Minibinder mutations at the surface of a Microbacterium LppP/LprE lipoprotein

The starting design is an 85-residue minibinder containing a run of β-strands, and it has no reliably predicted placement on its target, the LppP/LprE lipoprotein from Microbacterium. Every structure here is computed, and every effect on binding is judged from a model's assessment of the interface, with nothing measured.

Target sequence: MTPIEARDQTNSVLDGTIAAAGAADWVRDRNGSPIPEECTVDGAGGVTFGHGAYARVSGDDPSADAQRVADYWTSIGIETRIVNDPTPTVFGRGGPVNAISFGTAPGYTISLGGVCVPGDPFDYYDDIPTPAPSS

Starting binder sequence: SKRIVMFILGEDSKYGDYAAQVYYNDETGTFEIFIVKENGTTLIIILDKNKNYIVFYNGKLVYSLPEDDSKVVEEVLRKVIKRFF

Computed backbone of the complex, before any changes:
Amino acid sequence: MTPIEARDQTNSVLDGTIAAAGAADWVRDRNGSPIPEECTVDGAGGVTFGHGAYARVSGDDPSADAQRVADYWTSIGIETRIVNDPTPTVFGRGGPVNAISFGTAPGYTISLGGVCVPGDPFDYYDDIPTPAPSS
Amino acid sequence: SKRIVMFILGEDSKYGDYAAQVYYNDETGTFEIFIVKENGTTLIIILDKNKNYIVFYNGKLVYSLPEDDSKVVEEVLRKVIKRFF
Repeated sequence: MTPIEARDQTNSVLDGTIAAAGAADWVRDRNGSPIPEECTVDGAGGVTFGHGAYARVSGDDPSADAQRVADYWTSIGIETRIVNDPTPTVFGRGGPVNAISFGTAPGYTISLGGVCVPGDPFDYYDDIPTPAPSS
Repeated sequence: SKRIVMFILGEDSKYGDYAAQVYYNDETGTFEIFIVKENGTTLIIILDKNKNYIVFYNGKLVYSLPEDDSKVVEEVLRKVIKRFF
């Protein structure tokens, strides 16, 4: 898997998680641009992509929403654990992610750490478009 | 209004995984940091602009924490302070 494919996978998992969670008015971290971070794979340098989002309007049934998120993650190979007290939170590991979480309080939030793949994080900071000169 | 400004995943901790979300409250000028540990423990940190903070441990204001929870709070505070201060 290339670093670009891993980055695209983090966006795909985030989008699917948002769809499963429901709620409304989701805001993605850095306007949907996952940030490259350093990691280690097989004892060598690698790159992972961190991502996240939150909903401005939470759902009315956090327990049901958490269960749908857990079911979605399980369906795509993420090992999943639900913590219900004091509020529903779902933790996931493996599959298309290194780690992921969905929290429901104080509002709905998703935090995602992508899989670590061979590569250099600095090579992927420059994939972000340069602002237009007249802006 | 409140907006999320940072996501933290605590991985490979000997005290278990945790997830933290950092909100900035424009009305109070404080960071509100919500932490859930995989064992079900919740921590809420209210951090002001002068680096003073209070902690709610499972919903109750406390002045001391078990060692592993104190280390999670220290790690999260260090990351938030490094990024925004």

Each round makes one mutation in the binder and compares the result with the template, meaning the best design so far. The starting design is the first template.

Round 1. G40Y is expected to hurt binding. It puts a large aromatic ring in the binder's fourth strand, where glycine has no side chain. Glycine may allow a backbone shape that tyrosine disfavors, but neither version docks convincingly enough for contacts to explain the result. Gly40 stays.

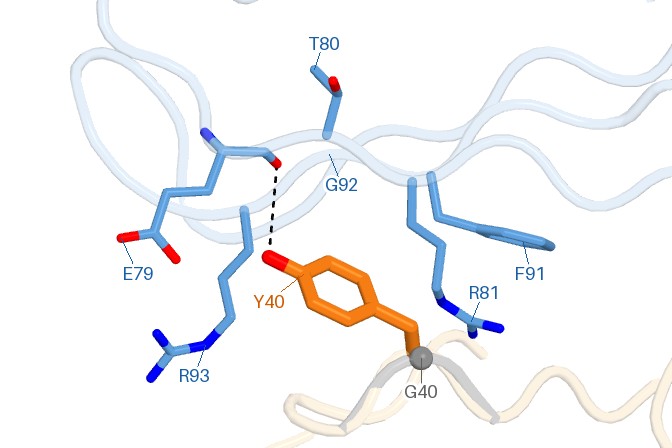
G40Y, with the old binder laid onto the new pose, showing the old residue in gray, the new one in orange and target residues including Arg81, Phe91 and Arg93 in blue. These views use one predicted model apiece and draw its polar contacts as dashes; the text counts only contacts that most of the models share.

Round 2. F34I should hurt, according to the prediction. A flat ring in the binder's third strand gives way to a smaller, branched side chain. Isoleucine generally suits strands, but placement is uncertain both before and after, so the loss cannot be traced to a contact. The template keeps Phe34.

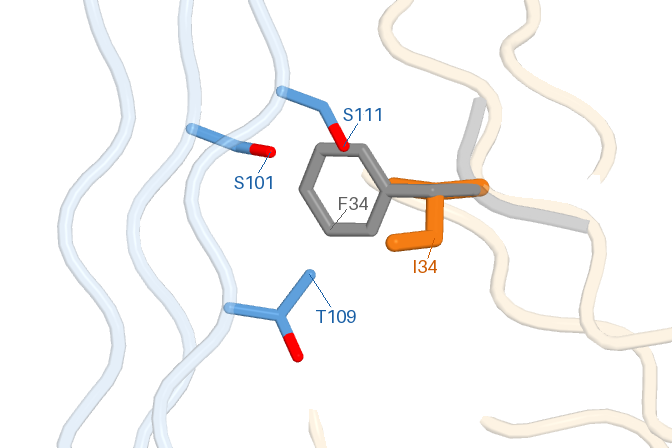
F34I near target Ser101, Thr109 and Ser111, with the old binder laid onto the new pose.

Round 3. With Y23I, the expected effect is to hurt binding. This second-strand position of the binder keeps a hydrophobic side chain but loses its ring and hydroxyl. The binder still finds no definite seat on the target, leaving the cause open, and the mutation is dropped.

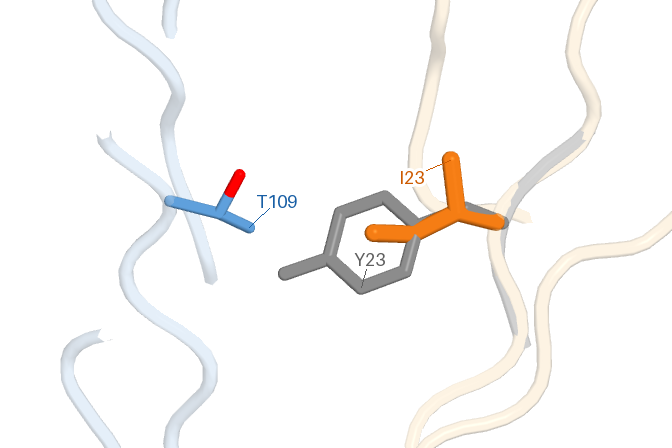
Y23I beside target Thr109, with the old binder superposed on the new pose.

Round 4. Y23G is also expected to hurt. Removing the side chain takes away packing surface and loosens the backbone, which is often costly in a strand. That is an inference from general chemistry, since neither pose is dependable. The template is unchanged.

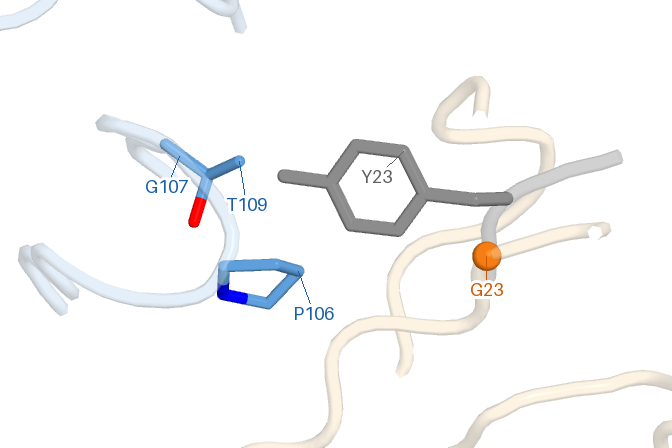
Y23G with target Pro106, Gly107 and Thr109.

Round 5. The prediction for Y23E is that it hurts. Glutamate brings a negative charge in place of the ring, and the docking remains too uncertain to interpret. In the starting design, tyrosine thus outranks a branched hydrophobe, glycine and an acid at this position, and it stays.

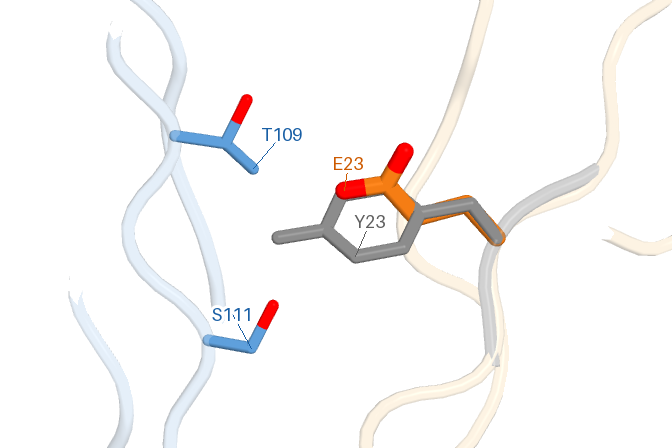
Y23E near target Thr109 and Ser111, with the old binder laid onto the new pose.

Round 6. D17L is expected to help greatly. With aspartate at this second-strand position the binder has no settled placement; with leucine it has one, and Leu17 rests against target Phe91, Arg93 and Ala99. A ring, a methyl group and the carbon stem of an arginine can form a largely nonpolar patch. Leucine probably covers it well, whereas aspartate would be costly to strip of water. This variant becomes the template.

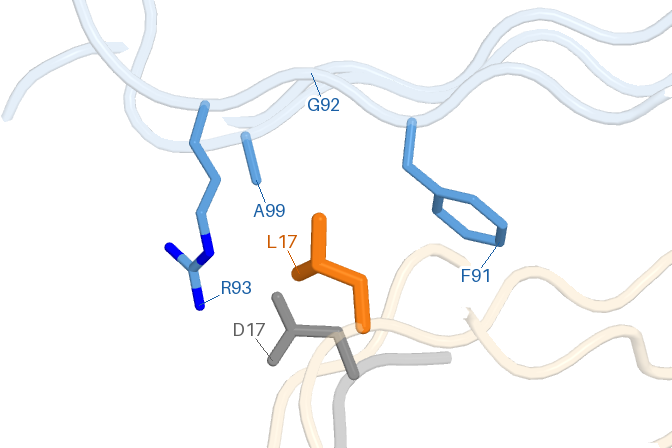
D17L with target Phe91, Gly92, Arg93 and Ala99.

Round 7. F7K is predicted to help. In the binder's first strand, Phe7 lies against target Asp29, Gly52, Ala53 and Tyr54. Lys7 keeps the contacts with Gly52 and Ala53, trades Tyr54 for Thr109 and forms a salt bridge with Asp29. The likely gain is that the target's carboxylate now has a polar partner while the lysine's carbon chain still supplies packing. F7K joins D17L in the template.

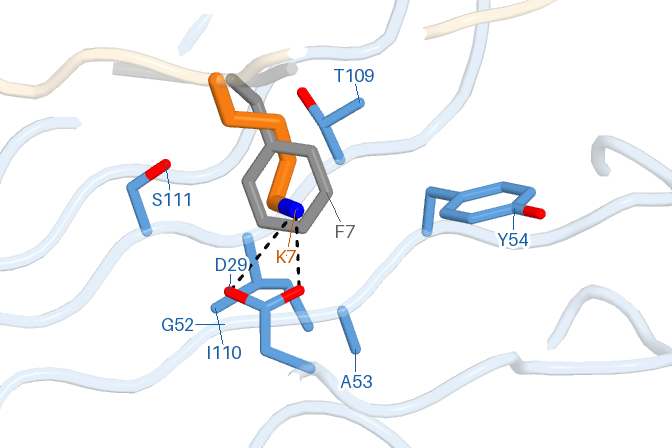
F7K among target Asp29, Gly52, Ala53, Tyr54 and Thr109.

Round 8. F34M is expected to hurt. Binder Phe34 sits against Pro106 in a target loop, and methionine reaches the same residue, so the contact partners alone do not explain the loss. Aromatic rings pair well with proline, and a flexible chain may be a poorer substitute. A preference for the ring would also fit the earlier isoleucine result. Phe34 is retained.

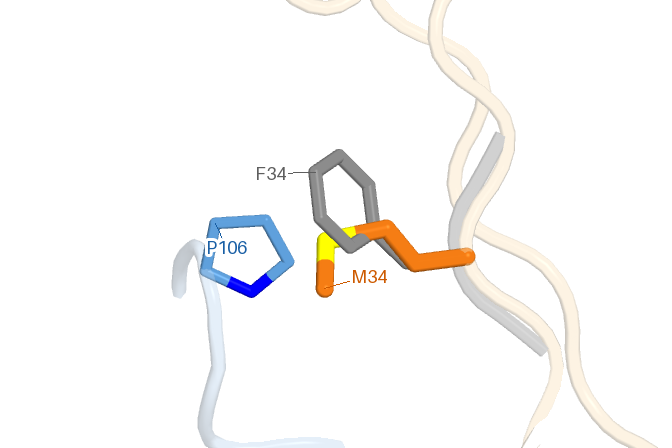
F34M beside target Pro106.

Round 9. For Y23K, the model expects the change to hurt. Binder Tyr23 leans on target Pro106 and hydrogen-bonds to the backbone of Gly107. Lysine keeps the proline contact without that bond. Either the missing bond or a flexible, charged group beside the nonpolar proline could be responsible, and this mutation does not separate the two. The template keeps tyrosine.

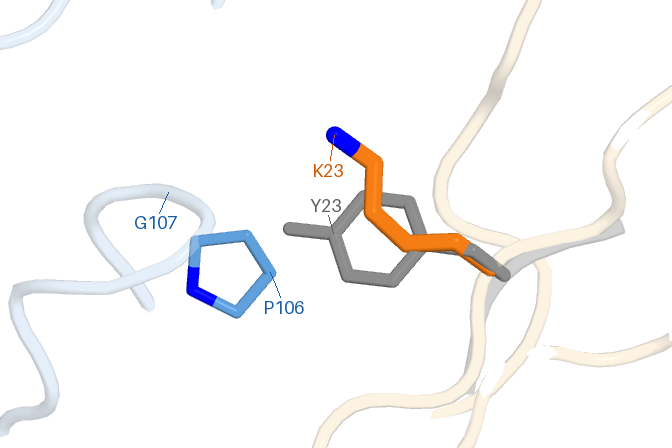
Y23K with target Pro106 and Gly107.

Round 10. V36T is expected to make little difference. Valine and threonine, in the binder's third strand, both meet target Thr89 and Phe91. They have nearly the same branched shape, which suggests that fit matters more here than whether one branch is a methyl or a hydroxyl. Val36 stays.

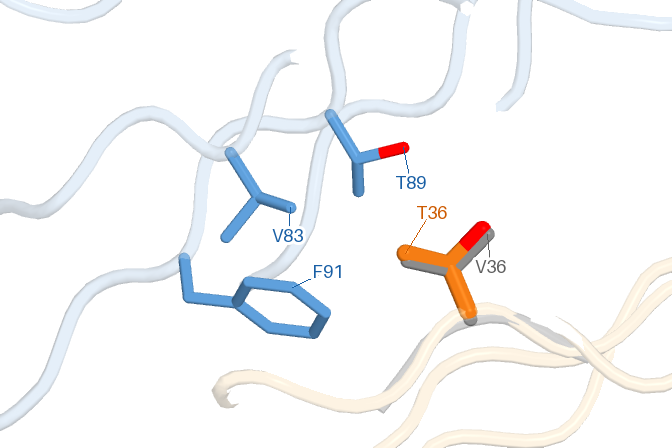
V36T with target Val83, Thr89 and Phe91.

Round 11. Y23I, now made in the template carrying D17L and F7K, is predicted to be about neutral. Isoleucine keeps the contact with target Pro106 and loses the hydrogen bond to Gly107. That bond appears dispensable here when a hydrophobic side chain covers the proline. The same mutation is unfavorable in round 3, so this tolerance depends on the rest of the binder. Tyr23 remains.

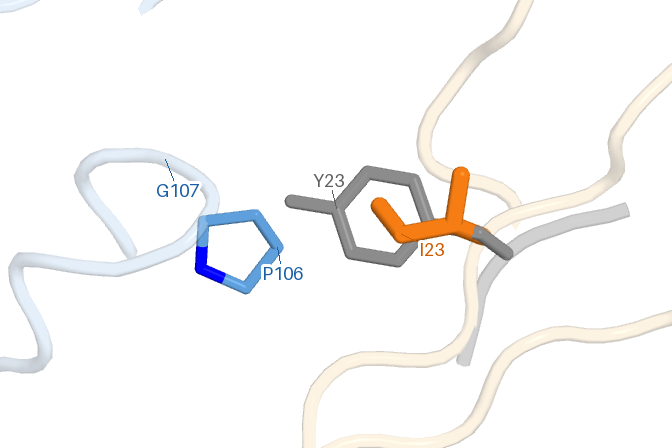
Y23I with target Pro106 and Gly107.

Round 12. Q21L is expected to hurt badly. From the binder's second strand, Gln21 hydrogen-bonds to target Thr109 and to the backbone of Ala105 and Gly107, while fitting against Pro106 and Thr109. Leucine preserves the packing but none of these bonds. Binder Tyr23 also loses its bond to Gly107, and a new contact between binder Thr42 and target Pro86 does not compensate. The amide probably anchors the binder to this loop by satisfying its polar groups. Gln21 is kept.

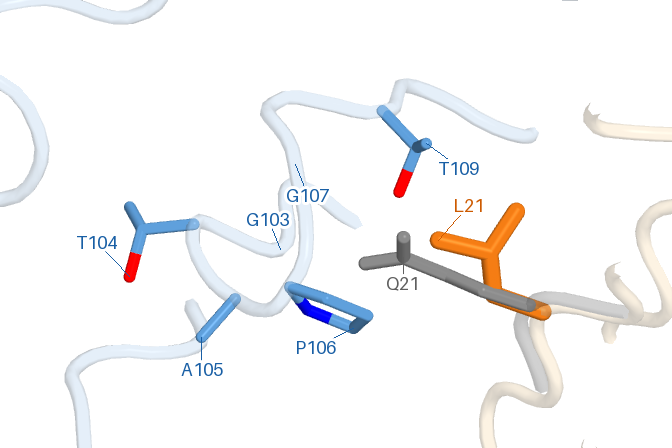
Q21L with target Ala105, Pro106, Gly107 and Thr109.

Round 13. K7Q leaves predicted binding about where it is. The salt bridge to target Asp29 disappears, but glutamine hydrogen-bonds to Ser111 and to the backbone of Ala53 and Ile110, and it still touches Thr109. One set of polar interactions seems to replace another, so a positive charge is apparently not essential at this position. The template continues with Lys7.

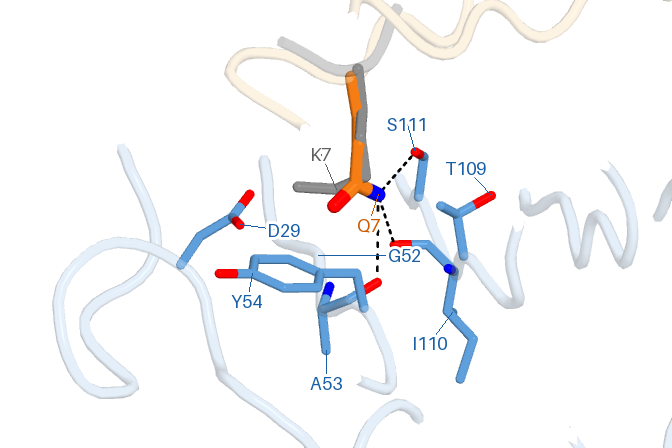
K7Q among target Asp29, Ala53, Thr109, Ile110 and Ser111.

Round 14. E38I is expected neither to help nor to hurt appreciably. Glu38, in a binder loop, lies against target Arg81 and Phe91, and isoleucine does the same. Elsewhere, binder Thr42 picks up a contact with target Asp85. Despite the neighboring arginine, the negative charge appears replaceable by nonpolar packing. The mutation is not carried forward.

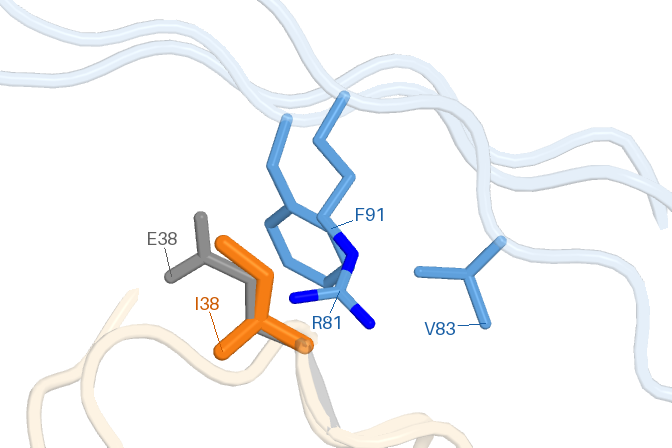
E38I with target Arg81, Val83 and Phe91.

Round 15. E38K is predicted to hurt severely. Where glutamate rests against target Arg81 and Phe91, lysine leaves the whole binder without a trustworthy placement. Since uncharged isoleucine is tolerated, losing the acid is unlikely to be the whole cause. Repulsion between the lysine and Arg81 is a more plausible reading. Glu38 stays.

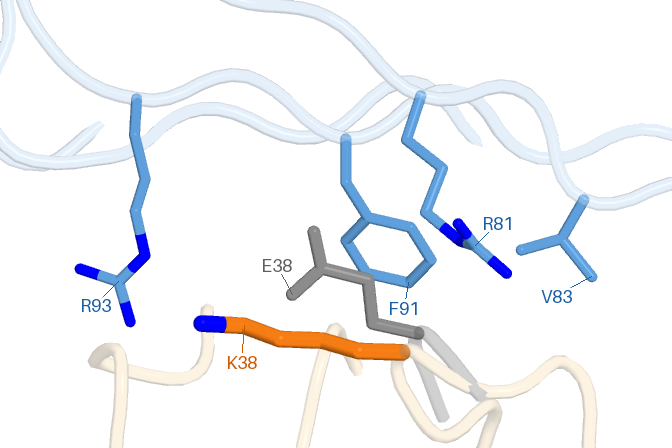
E38K near target Arg81, Val83, Phe91 and Arg93, with the variant laid onto the earlier design's pose.

Round 16. The expectation for Y18I is that it hurts a great deal. Tyr18, in the binder's second strand, only grazes target Phe91, yet with isoleucine the docking becomes uncertain. So slight a contact does not account for the size of the loss. The ring may instead support the binder's own structure or position its neighbors. The template retains Tyr18.

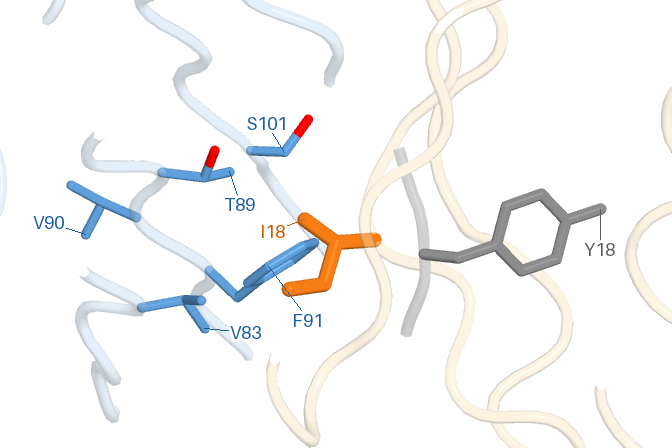
Y18I near target Val83, Thr89, Val90, Phe91 and Ser101, with the variant laid onto the earlier design's pose.

Round 17. Y15G is expected to help. Tyr15, in the binder's second strand, makes no consistent contact with the target, whereas Gly15 forms a hydrogen bond through its backbone to target Arg93. Binder Thr42 also comes to rest against target Asp85, though that contact appears in round 14 without a net benefit. Shedding the bulky ring, or gaining glycine's flexibility, may let the main chain approach the arginine. Y15G enters the template.

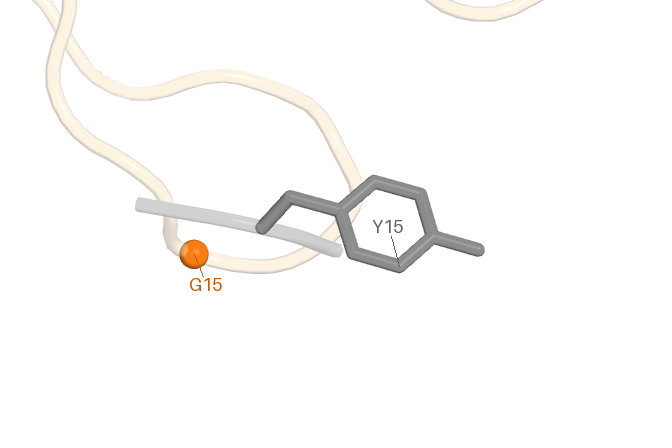
Y15G, with the old binder laid onto the new pose and no target residue close enough to be drawn.

Round 18. Y18W has little expected effect on binding. Like tyrosine, tryptophan only brushes target Phe91. Taken with the isoleucine result, this suggests that the position needs a large aromatic side chain, for a reason the interface contacts do not reveal. Tyr18 stays in the template.

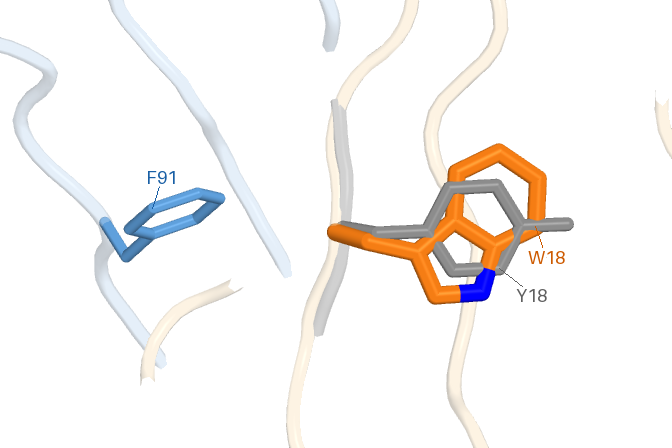
Y18W beside target Phe91.

Round 19. K37R is predicted to leave binding essentially unchanged. At this third-strand position of the binder, both lysine and arginine make only glancing contact with target Val83 and Phe91. Exchanging one long, positive side chain for another at the margin of the interface presumably alters little. Lys37 is kept.

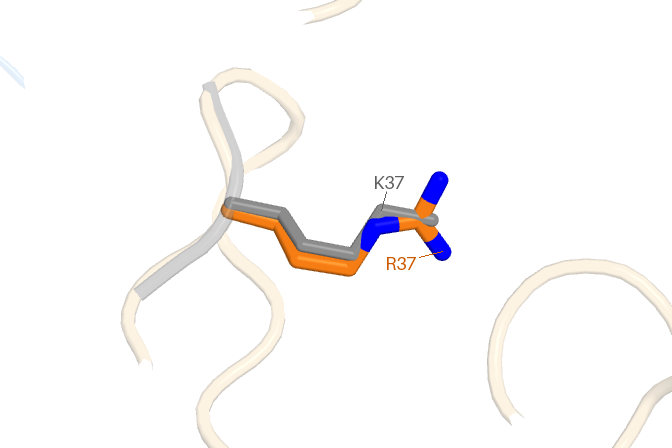
K37R, with no target residue near enough to be shown.

The best design of the series carries F7K, Y15G and D17L. Its predicted binding is far better than that of the starting design, and its interface is modelled with confidence.

Final binder sequence: SKRIVMKILGEDSKGGLYAAQVYYNDETGTFEIFIVKENGTTLIIILDKNKNYIVFYNGKLVYSLPEDDSKVVEEVLRKVIKRFF

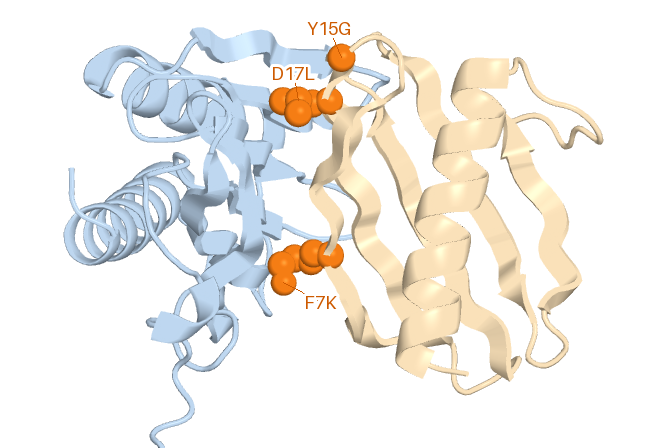
The whole final complex, with the target in pale blue, the binder in pale orange and the side chains that differ from the start as orange spheres.

The predictions favor a binder that covers the target's strand surface around Phe91 with nonpolar packing. The largest gain comes from leucine in place of aspartate at binder position 17, against target Phe91, Arg93 and Ala99. Binder Ala19, Val36 and Glu38 also meet Phe91, while Leu9 lies across target Ala99, Ile100, Ser111 and Leu112. Position 36 accepts valine or threonine, both small and branched, and position 38 accepts glutamate or isoleucine. Target Arg93 takes polar partners as well: a salt bridge from binder Glu11 and a backbone hydrogen bond from position 15, where glycine is preferred to tyrosine.

At the target loop around Pro106, the predictions favor glutamine at binder position 21 for its hydrogen bonds, with aromatic rings at 23 and 34 against the proline. Isoleucine can serve at 23, but does so only in the already docked design. Near target Asp29 and Ser111, binder position 7 does best with a long polar side chain, either lysine or glutamine. Position 18 favors an aromatic residue despite its faint contact.

The binder choices expected to hurt most are aspartate at 17, leucine in place of the amide at 21, a positive charge at 38 beside target Arg81, and isoleucine in place of the ring at 18. Charged residues or glycine at 23, and isoleucine or methionine at 34, are also disfavored.